The target is bacterial NADH-quinone oxidoreductase subunit E.

Target sequence: MTMNYDAETGAEIIGRFAARPEMLVQILHGFLEHYRCVPREAIPQIASALNLSRADVHGVVSFYHDFREHPPGDTVIRICQAESCQAMGSRALTEHAKKSLNIDFHQTSNDGTVTLEPVYCLGNCACSPAVMINDRIYGRVDNDRLDRLLAEGRG

Starting minibinder: GFRVDVWIPGDKDSDEYEVDVDVMDSDGNKVATHEETHSKSEIELEITMEFEDSDGNTKTAEVEIEIDPDFEFNDYYYDDDYKTFTATVYN

The predicted pose of the binder on its target:
Amino acid sequence: MTMNYDAETGAEIIGRFAARPEMLVQILHGFLEHYRCVPREAIPQIASALNLSRADVHGVVSFYHDFREHPPGDTVIRICQAESCQAMGSRALTEHAKKSLNIDFHQTSNDGTVTLEPVYCLGNCACSPAVMINDRIYGRVDNDRLDRLLAEGRG
Amino acid sequence: GFRVDVWIPGDKDSDEYEVDVDVMDSDGNKVATHEETHSKSEIELEITMEFEDSDGNTKTAEVEIEIDPDFEFNDYYYDDDYKTFTATVYN
């Protein structure tokens, strides 16, 4: 789902906070809540409201992975990076996912449909390697099973 | 003194790119802002800006920018290693 940027909505989000540089991260979270990302068009608007340079605002957005400039894909795959999962093969699975999707962590595939994220605690990860696809947890996921799950869960 | 900040927002769907320049004074106030558009084939830029300091004195900022020819202008999280710039501010 893609939301078009609207400067009036941007002004409303910014206006919830004091117009001070120290409020920048709080304002960016406001954009995440509304757009699921920090739209690039928001950067000049935020910079003007806080009297910061556009480079300053962009530097903060780019420093924190949570402040993506585009919404994640409809399918978000999270591969467990916990030490126990890496010992059970999640490293090899991660390499496969990166190659197959042609992306790194915190990135979205070229068609915009799949986003790859790390996760460090899935709770009851009884069957490593553990993967979460959107809200569902899957265990003992090898490369072939991951490919099948991604093919089935695109939607 | 003054700090000159340069930002190049990417645009994958255009043959052009925008270069944004902001000048900040030592108190953290933005005293000048500028943007201009160039063909993606133009990777060496010279930008001249005039602005007034807090005392009303006219200053000139000359900014020279070099962009790595391998830089992807459509990269959404931007690594500054692919551009360099120098800025001189004078009366």

All structures here are computed, and every statement about binding is a prediction from a modeled interface, not a measurement.

The first variant makes four binder mutations: P9->M, G10->A, K30->Y and E35->T. P9 and G10 contact target R40, K30 hydrogen bonds to target N51 and L52, and E35 forms a salt bridge with target R54. Predicted affinity falls sharply relative to the starting design, which remains the reference. The variant has no reliable pose, so losing the salt bridge is only one possible cause.

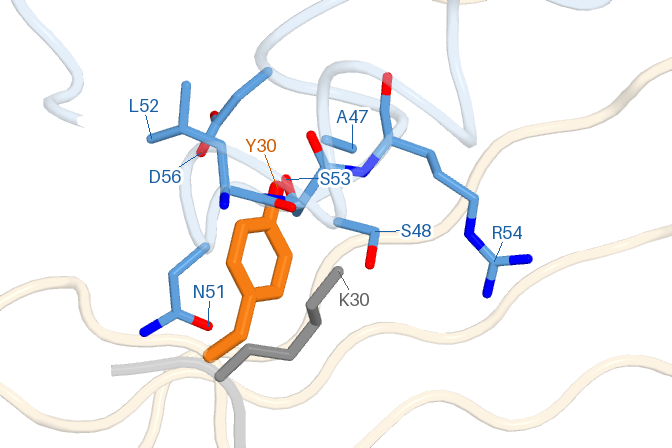
K30->Y overlaid on the earlier pose near target N51, L52 and S53, with the old side chain gray, the new one orange and the target blue. The close-ups each come from a single predicted structure, whose polar contacts are dashed; some don't hold up in repeat predictions, and the text doesn't count them.

T33->K and H34->T alter binder strand 3, where the T33 side chain and H34 backbone hydrogen bond to target R54. In the model, the pair seems to leave affinity intact, and the reference is unchanged. K33 only grazes R54, while T34 keeps the backbone bond, suggesting that neither original side chain is essential.

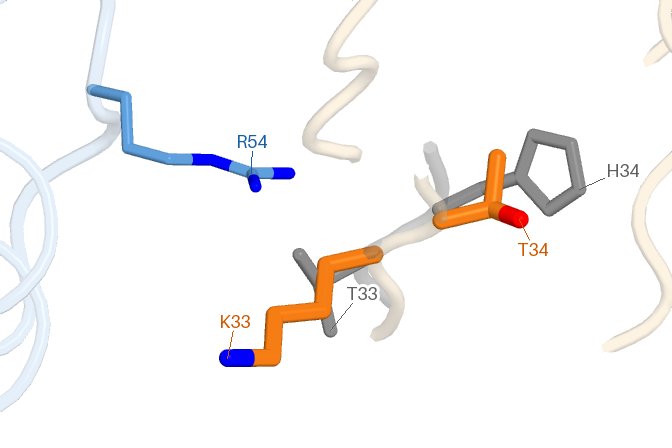
T33->K and H34->T beside target R54.

V21->T changes a strand 2 residue whose backbone bonds to target R54, and G28->L a loop residue that brushes target N51. The variant is predicted to be affinity-preserving and is not adopted. Both contacts persist. Threonine is β-branched like valine, which probably suits the strand.

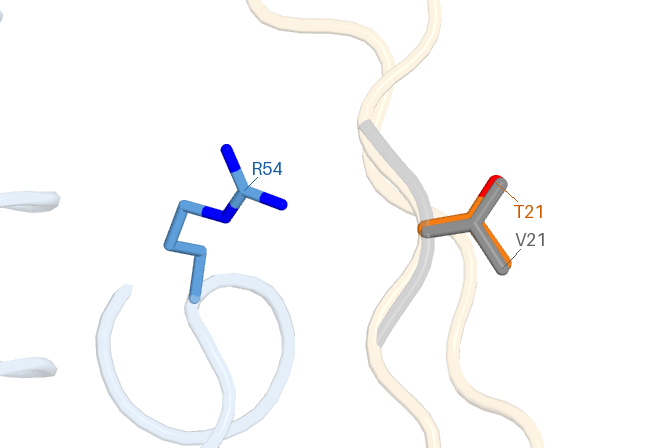
V21->T beside target R54.

G10->Q, K30->V, Y76->D and Y78->W all fall in binder loops. G10 bonds to target R40, K30 to target N51 and L52, Y76 packs against target E69, and Y78 just reaches target H58. Predicted binding is improved, and this variant becomes the reference. Q10 and V30 retain backbone bonds, V30 rests against L52, and binder Y77 gains contact with target V38. D76 and W78 make only light contact, so the gain is hard to assign.

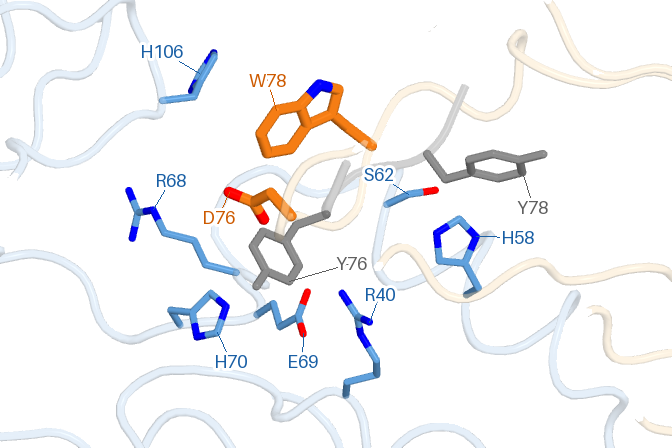
Y78->W and Y76->D near target H58, S62, E69 and H106.

Next come W7->E, V21->A and Y77->H. Binder W7 lies against target I43, P44, R54, A55 and H58, and V21 has its backbone bond to R54. Y77 occupies a target pocket including V38, I43, H58, V61 and S62. Predicted affinity decreases greatly, and the reference stands. No dependable pose emerges, plausibly because two large aromatics give way to smaller, more polar groups on a partly hydrophobic surface.

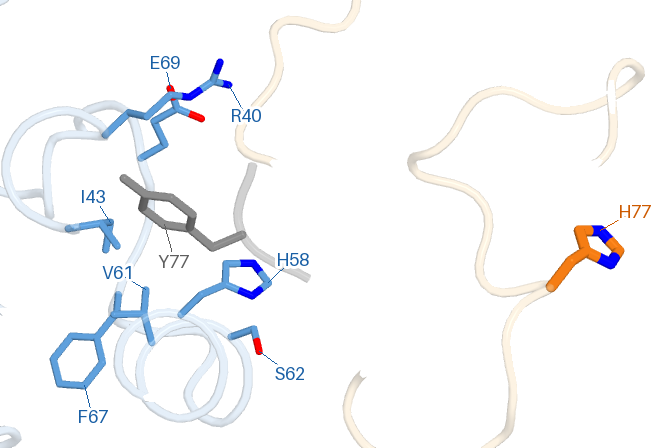
Y77->H overlaid on the earlier pose among target I43, H58, V61 and F67.

I65->V and T86->P change binder residues with no lasting target contact. They come with D75->S, whose aspartate pairs with target R40 but also lies near the negative target E69. The combination seems to enhance computed affinity and becomes the reference.

S75 makes little contact, but its loop now sits differently. Binder W78 fills the pocket Y77 held, Y77 moves toward target F67, H106 and E117, and binder N74 and D76 reach target Q107 and R68, respectively. Relief of charge repulsion or stiffening by proline could favor this arrangement, though neither is tested alone.

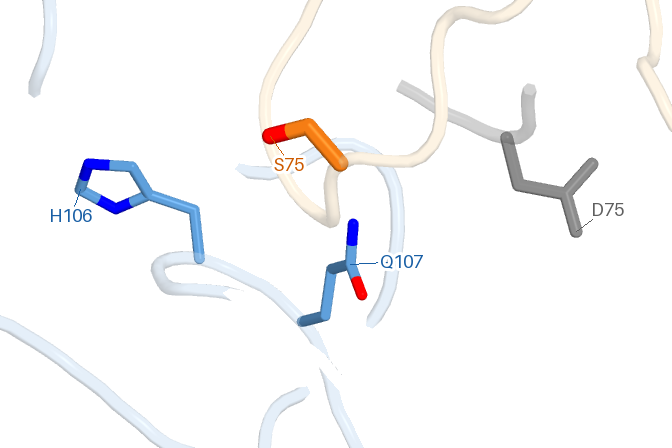
D75->S near target H106 and Q107, with the old binder overlaid on the new pose.

P9->V, V21->I and D22->N follow. Binder P9 packs and bonds with target R40, the V21 backbone bonds to target R54, and D22 forms a salt bridge with R54 while resting on target S53. The variant is predicted to be strongly affinity-lowering and is dropped. Its pose is unresolved. Asparagine keeps the shape of aspartate without the charge, so weaker pairing with R54 may contribute.

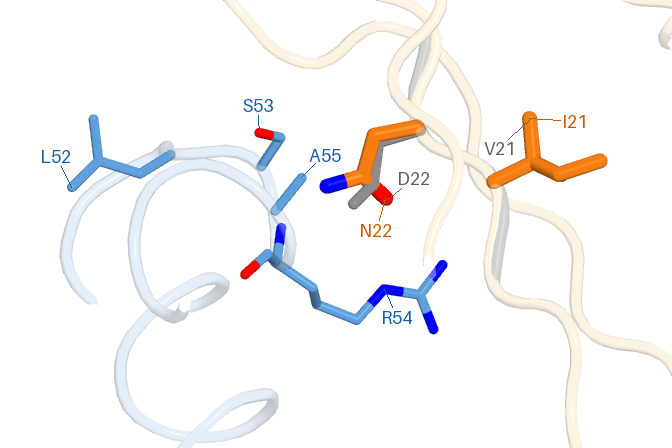
D22->N and V21->I overlaid on the earlier pose near target S53, R54 and A55.

Q10->G, S75->D, D76->Y and W78->Y restore four starting residues. Binder Q10 bonds to target R40, S75 skims target H70, and W78 fills the pocket. D76 pairs with target R68 and hydrogen bonds to target E69, H70, H106 and T108. Predicted binding is severely impaired, so the reference is kept. G10 retains its backbone bond, but positions 75, 76 and 78 lose all steady contact. The loop apparently depends on these residues as a group to dock.

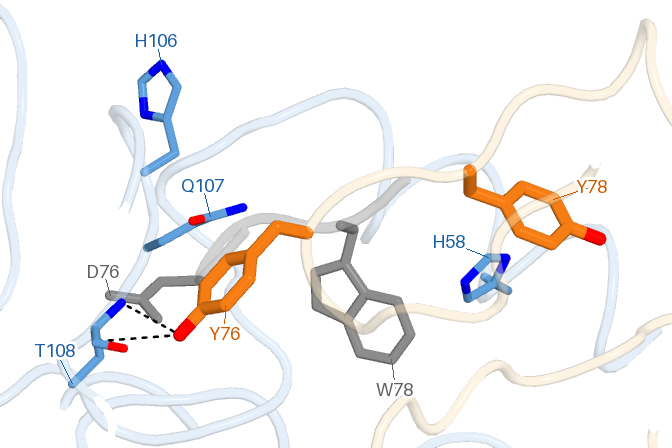
D76->Y and W78->Y near target H58, H106, Q107 and T108, with the old binder overlaid on the new pose.

Another variant combines V30->F, S75->E and W78->Y. Binder V30 contacts target N51 and L52, S75 lightly touches target H70, and W78 sits in the pocket. Predicted affinity drops steeply against the reference, which stays. Y78 still occupies the pocket, though without touching target F67, and E75 gains a backbone bond to H70. F30 only brushes N51, and binder P9, V21 and H34 lose backbone bonds to the target. The damage may therefore extend well beyond the pocket.

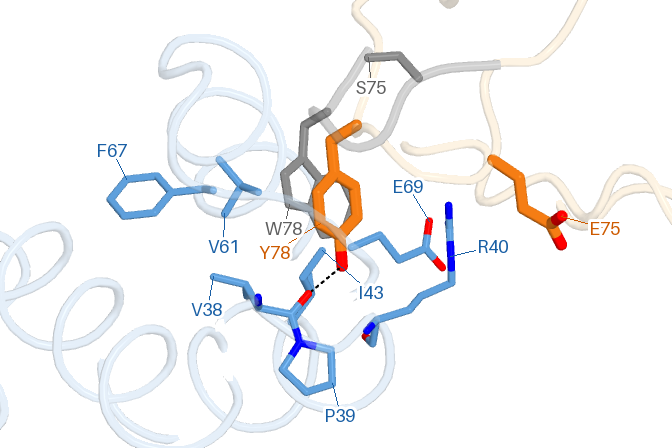
W78->Y and S75->E near target V38, R40, I43, V61 and F67.

V6->I, N29->S and E35->I affect a slight contact with target A55, a hydrogen bond to target N51 and a salt bridge with target R54, respectively. Together they seem to diminish computed affinity greatly and are discarded. No convincing pose is found. This is another unfavorable variant lacking E35, consistent with a role for its charge, although N29 may matter too.

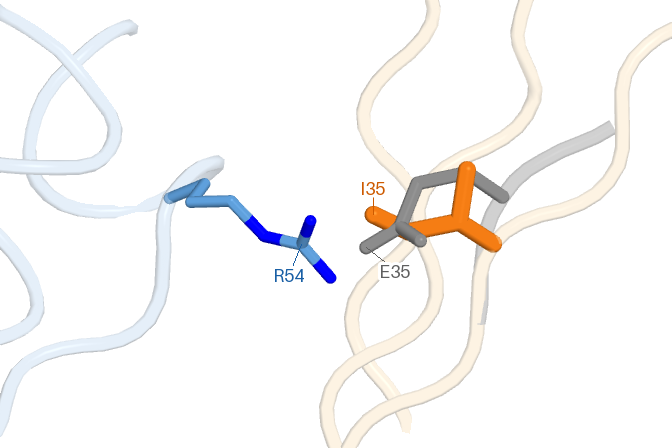
E35->I beside target R54.

D5->G, Q10->N, Y77->R and D79->I are made together. Binder D5 bonds to target S53 and packs on target A55, while the Q10 and D79 backbones bond to target R40 and H58. Y77 lies against target F67, R68, H106 and E117. The variant is predicted to be markedly affinity-lowering, leaving the reference in place. N10 keeps its bond, but G5 and I79 hardly touch the target, and binder V30 loses its contacts. R77 engages target H65 and H106 instead of the wider tyrosine site. Losses at several sites probably add up.

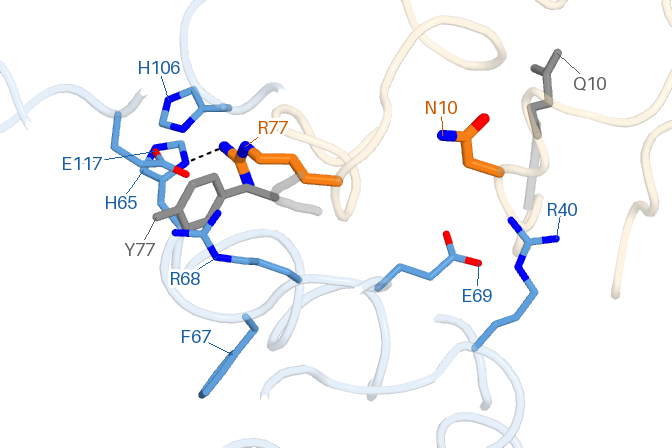
Y77->R and Q10->N near target R40, H65, F67, H106 and E117.

D79->Q and D80->P replace neighboring binder aspartates, one with a backbone bond to target H58 and the other packed against target S62. Predicted binding is improved, making this the new reference. Both contacts survive, and binder W78 trades a bond to the backbone of target R68 for a backbone-to-backbone bond with target F67. Proline may hold the loop in shape, and removing adjacent negative charges may also help.

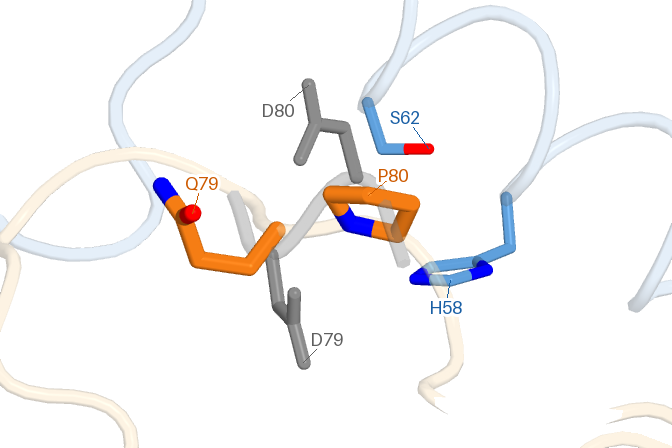
D79->Q and D80->P beside target H58 and S62.

The next mutations are T33->A, Y77->R and Q79->F. Binder T33 now only grazes target R54, Y77 covers target residues H65 to R68 plus H106 and E117, and Q79 bonds to target H58. Predicted affinity decreases, and the reference holds. F79 adds packing on H58, but R77 again engages only H65 and H106. Binder W78 loses target F67, and P80 loses target S62. Tyrosine's flat ring likely supports the loop better than a flexible arginine does.

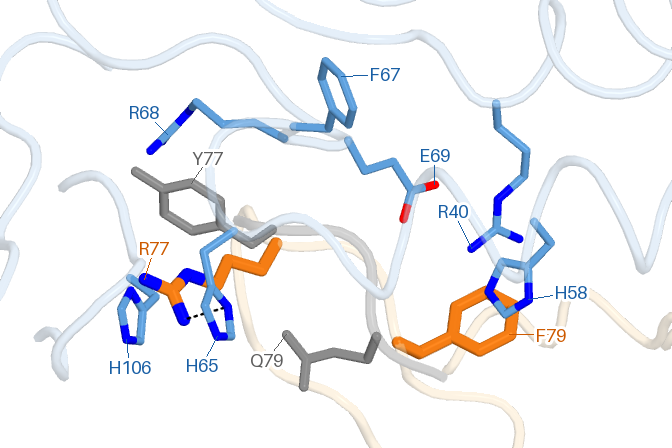
Y77->R and Q79->F near target H58, H65, F67 and H106.

R3->L replaces the binder's salt bridge partner for target D56, and V21->P changes a residue whose backbone bonds to target R54. The pair seems to diminish modeled affinity drastically and is not kept. The model finds no settled pose. Proline lacks a backbone NH and often disrupts strands, while leucine cannot pair with D56, so either could be responsible.

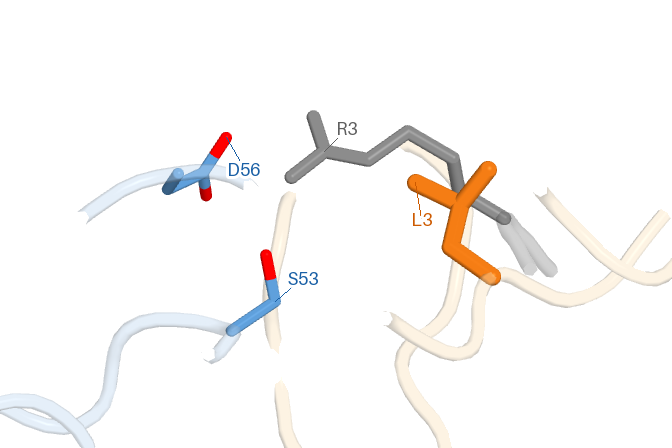
R3->L overlaid on the earlier pose near target S53 and D56.

P9->V, D76->S, W78->R and Q79->L come next. Binder P9 contacts target R40, D76 holds the polar network around target R68 and T108, W78 fills the pocket, and Q79 bonds to target H58. The variant is predicted to be heavily affinity-lowering, and the reference is retained. V9 still packs on R40, but S76 and L79 make no stable contact. R78 bonds to target S62 and H65 and gives up the pocket packing. A charged side chain probably fits poorly beside target I43, V61 and F67.

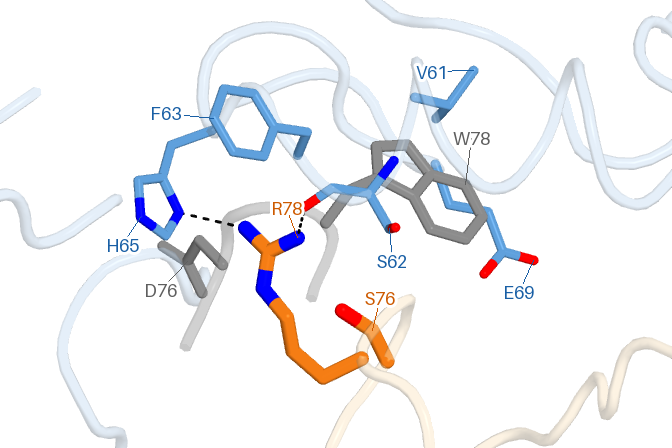
W78->R and D76->S near target V61, S62, H65 and E69, with the old binder overlaid on the new pose.

V21->G and M24->V shorten two side chains on binder strand 2, where V21 bonds to target R54 and M24 packs against target S53. Predicted binding is impaired, and the variant is set aside. G21 keeps the backbone bond, while V24 scarcely reaches S53. Lost packing and a more flexible strand are both plausible causes.

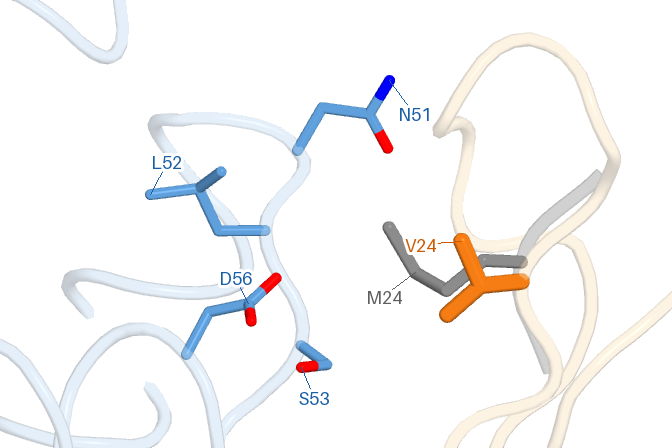
M24->V near target N51, L52, S53 and D56.

V6->A, N29->S and W78->F alter a faint contact with target A55, the hydrogen bond to target N51 and the pocket residue. Predicted affinity decreases sharply, with no trustworthy pose, and the reference is unchanged. Phenylalanine is smaller than tryptophan and lacks the ring NH that can bond to the backbone of target V38. However, N29->S also appears in an earlier unfavorable variant, so the cause remains open.

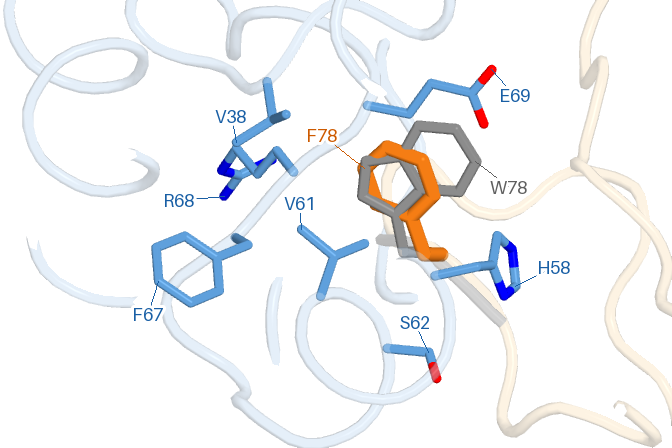
W78->F among target V38, H58, V61, S62 and F67.

The best design is the D79->Q, D80->P variant, which also carries G10->Q, K30->V, I65->V, D75->S, Y76->D, Y78->W and T86->P. It is predicted to bind far better than the starting design, with a confidently modeled interface.

Final sequence: GFRVDVWIPQDKDSDEYEVDVDVMDSDGNVVATHEETHSKSEIELEITMEFEDSDGNTKTAEVEVEIDPDFEFNSDYWQPDYKTFPATVYN

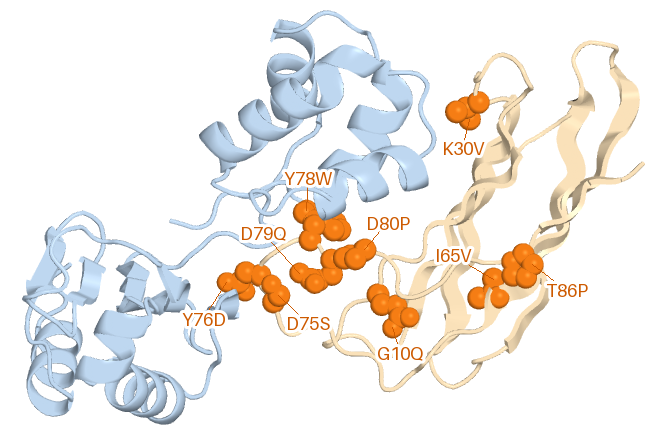
The final complex, with the target pale blue, the binder pale orange and side chains that differ from the start as orange spheres.

The predictions favor a binder that holds two patches, although no mutation is tested alone. On the sheet side, acidic binder D20, D22 and E35 surround target R54, R3 pairs with target D56, and W7 covers target I43, A55 and H58. Binder D5 and M24 meet target S53, N29 and V30 meet target N51, and P9 and Q10 meet target R40. Position 21 appears to suit valine or threonine, while 33 and 34 tolerate change.

On the loop side, the predictions favor tryptophan at binder 78 for the pocket lined by target I43, H58, V61 and F67. They also favor tyrosine at 77 against target H106 and E117, and aspartate at 76 for target R68 and T108, flanked by uncharged S75, Q79 and P80. Changes to avoid, each seen only in variants with weaker predicted binding, include removing charges that pair with R54 or D56, replacing W7 or W78, and introducing arginine at 77, an aromatic at 30, or glycine or proline at 21.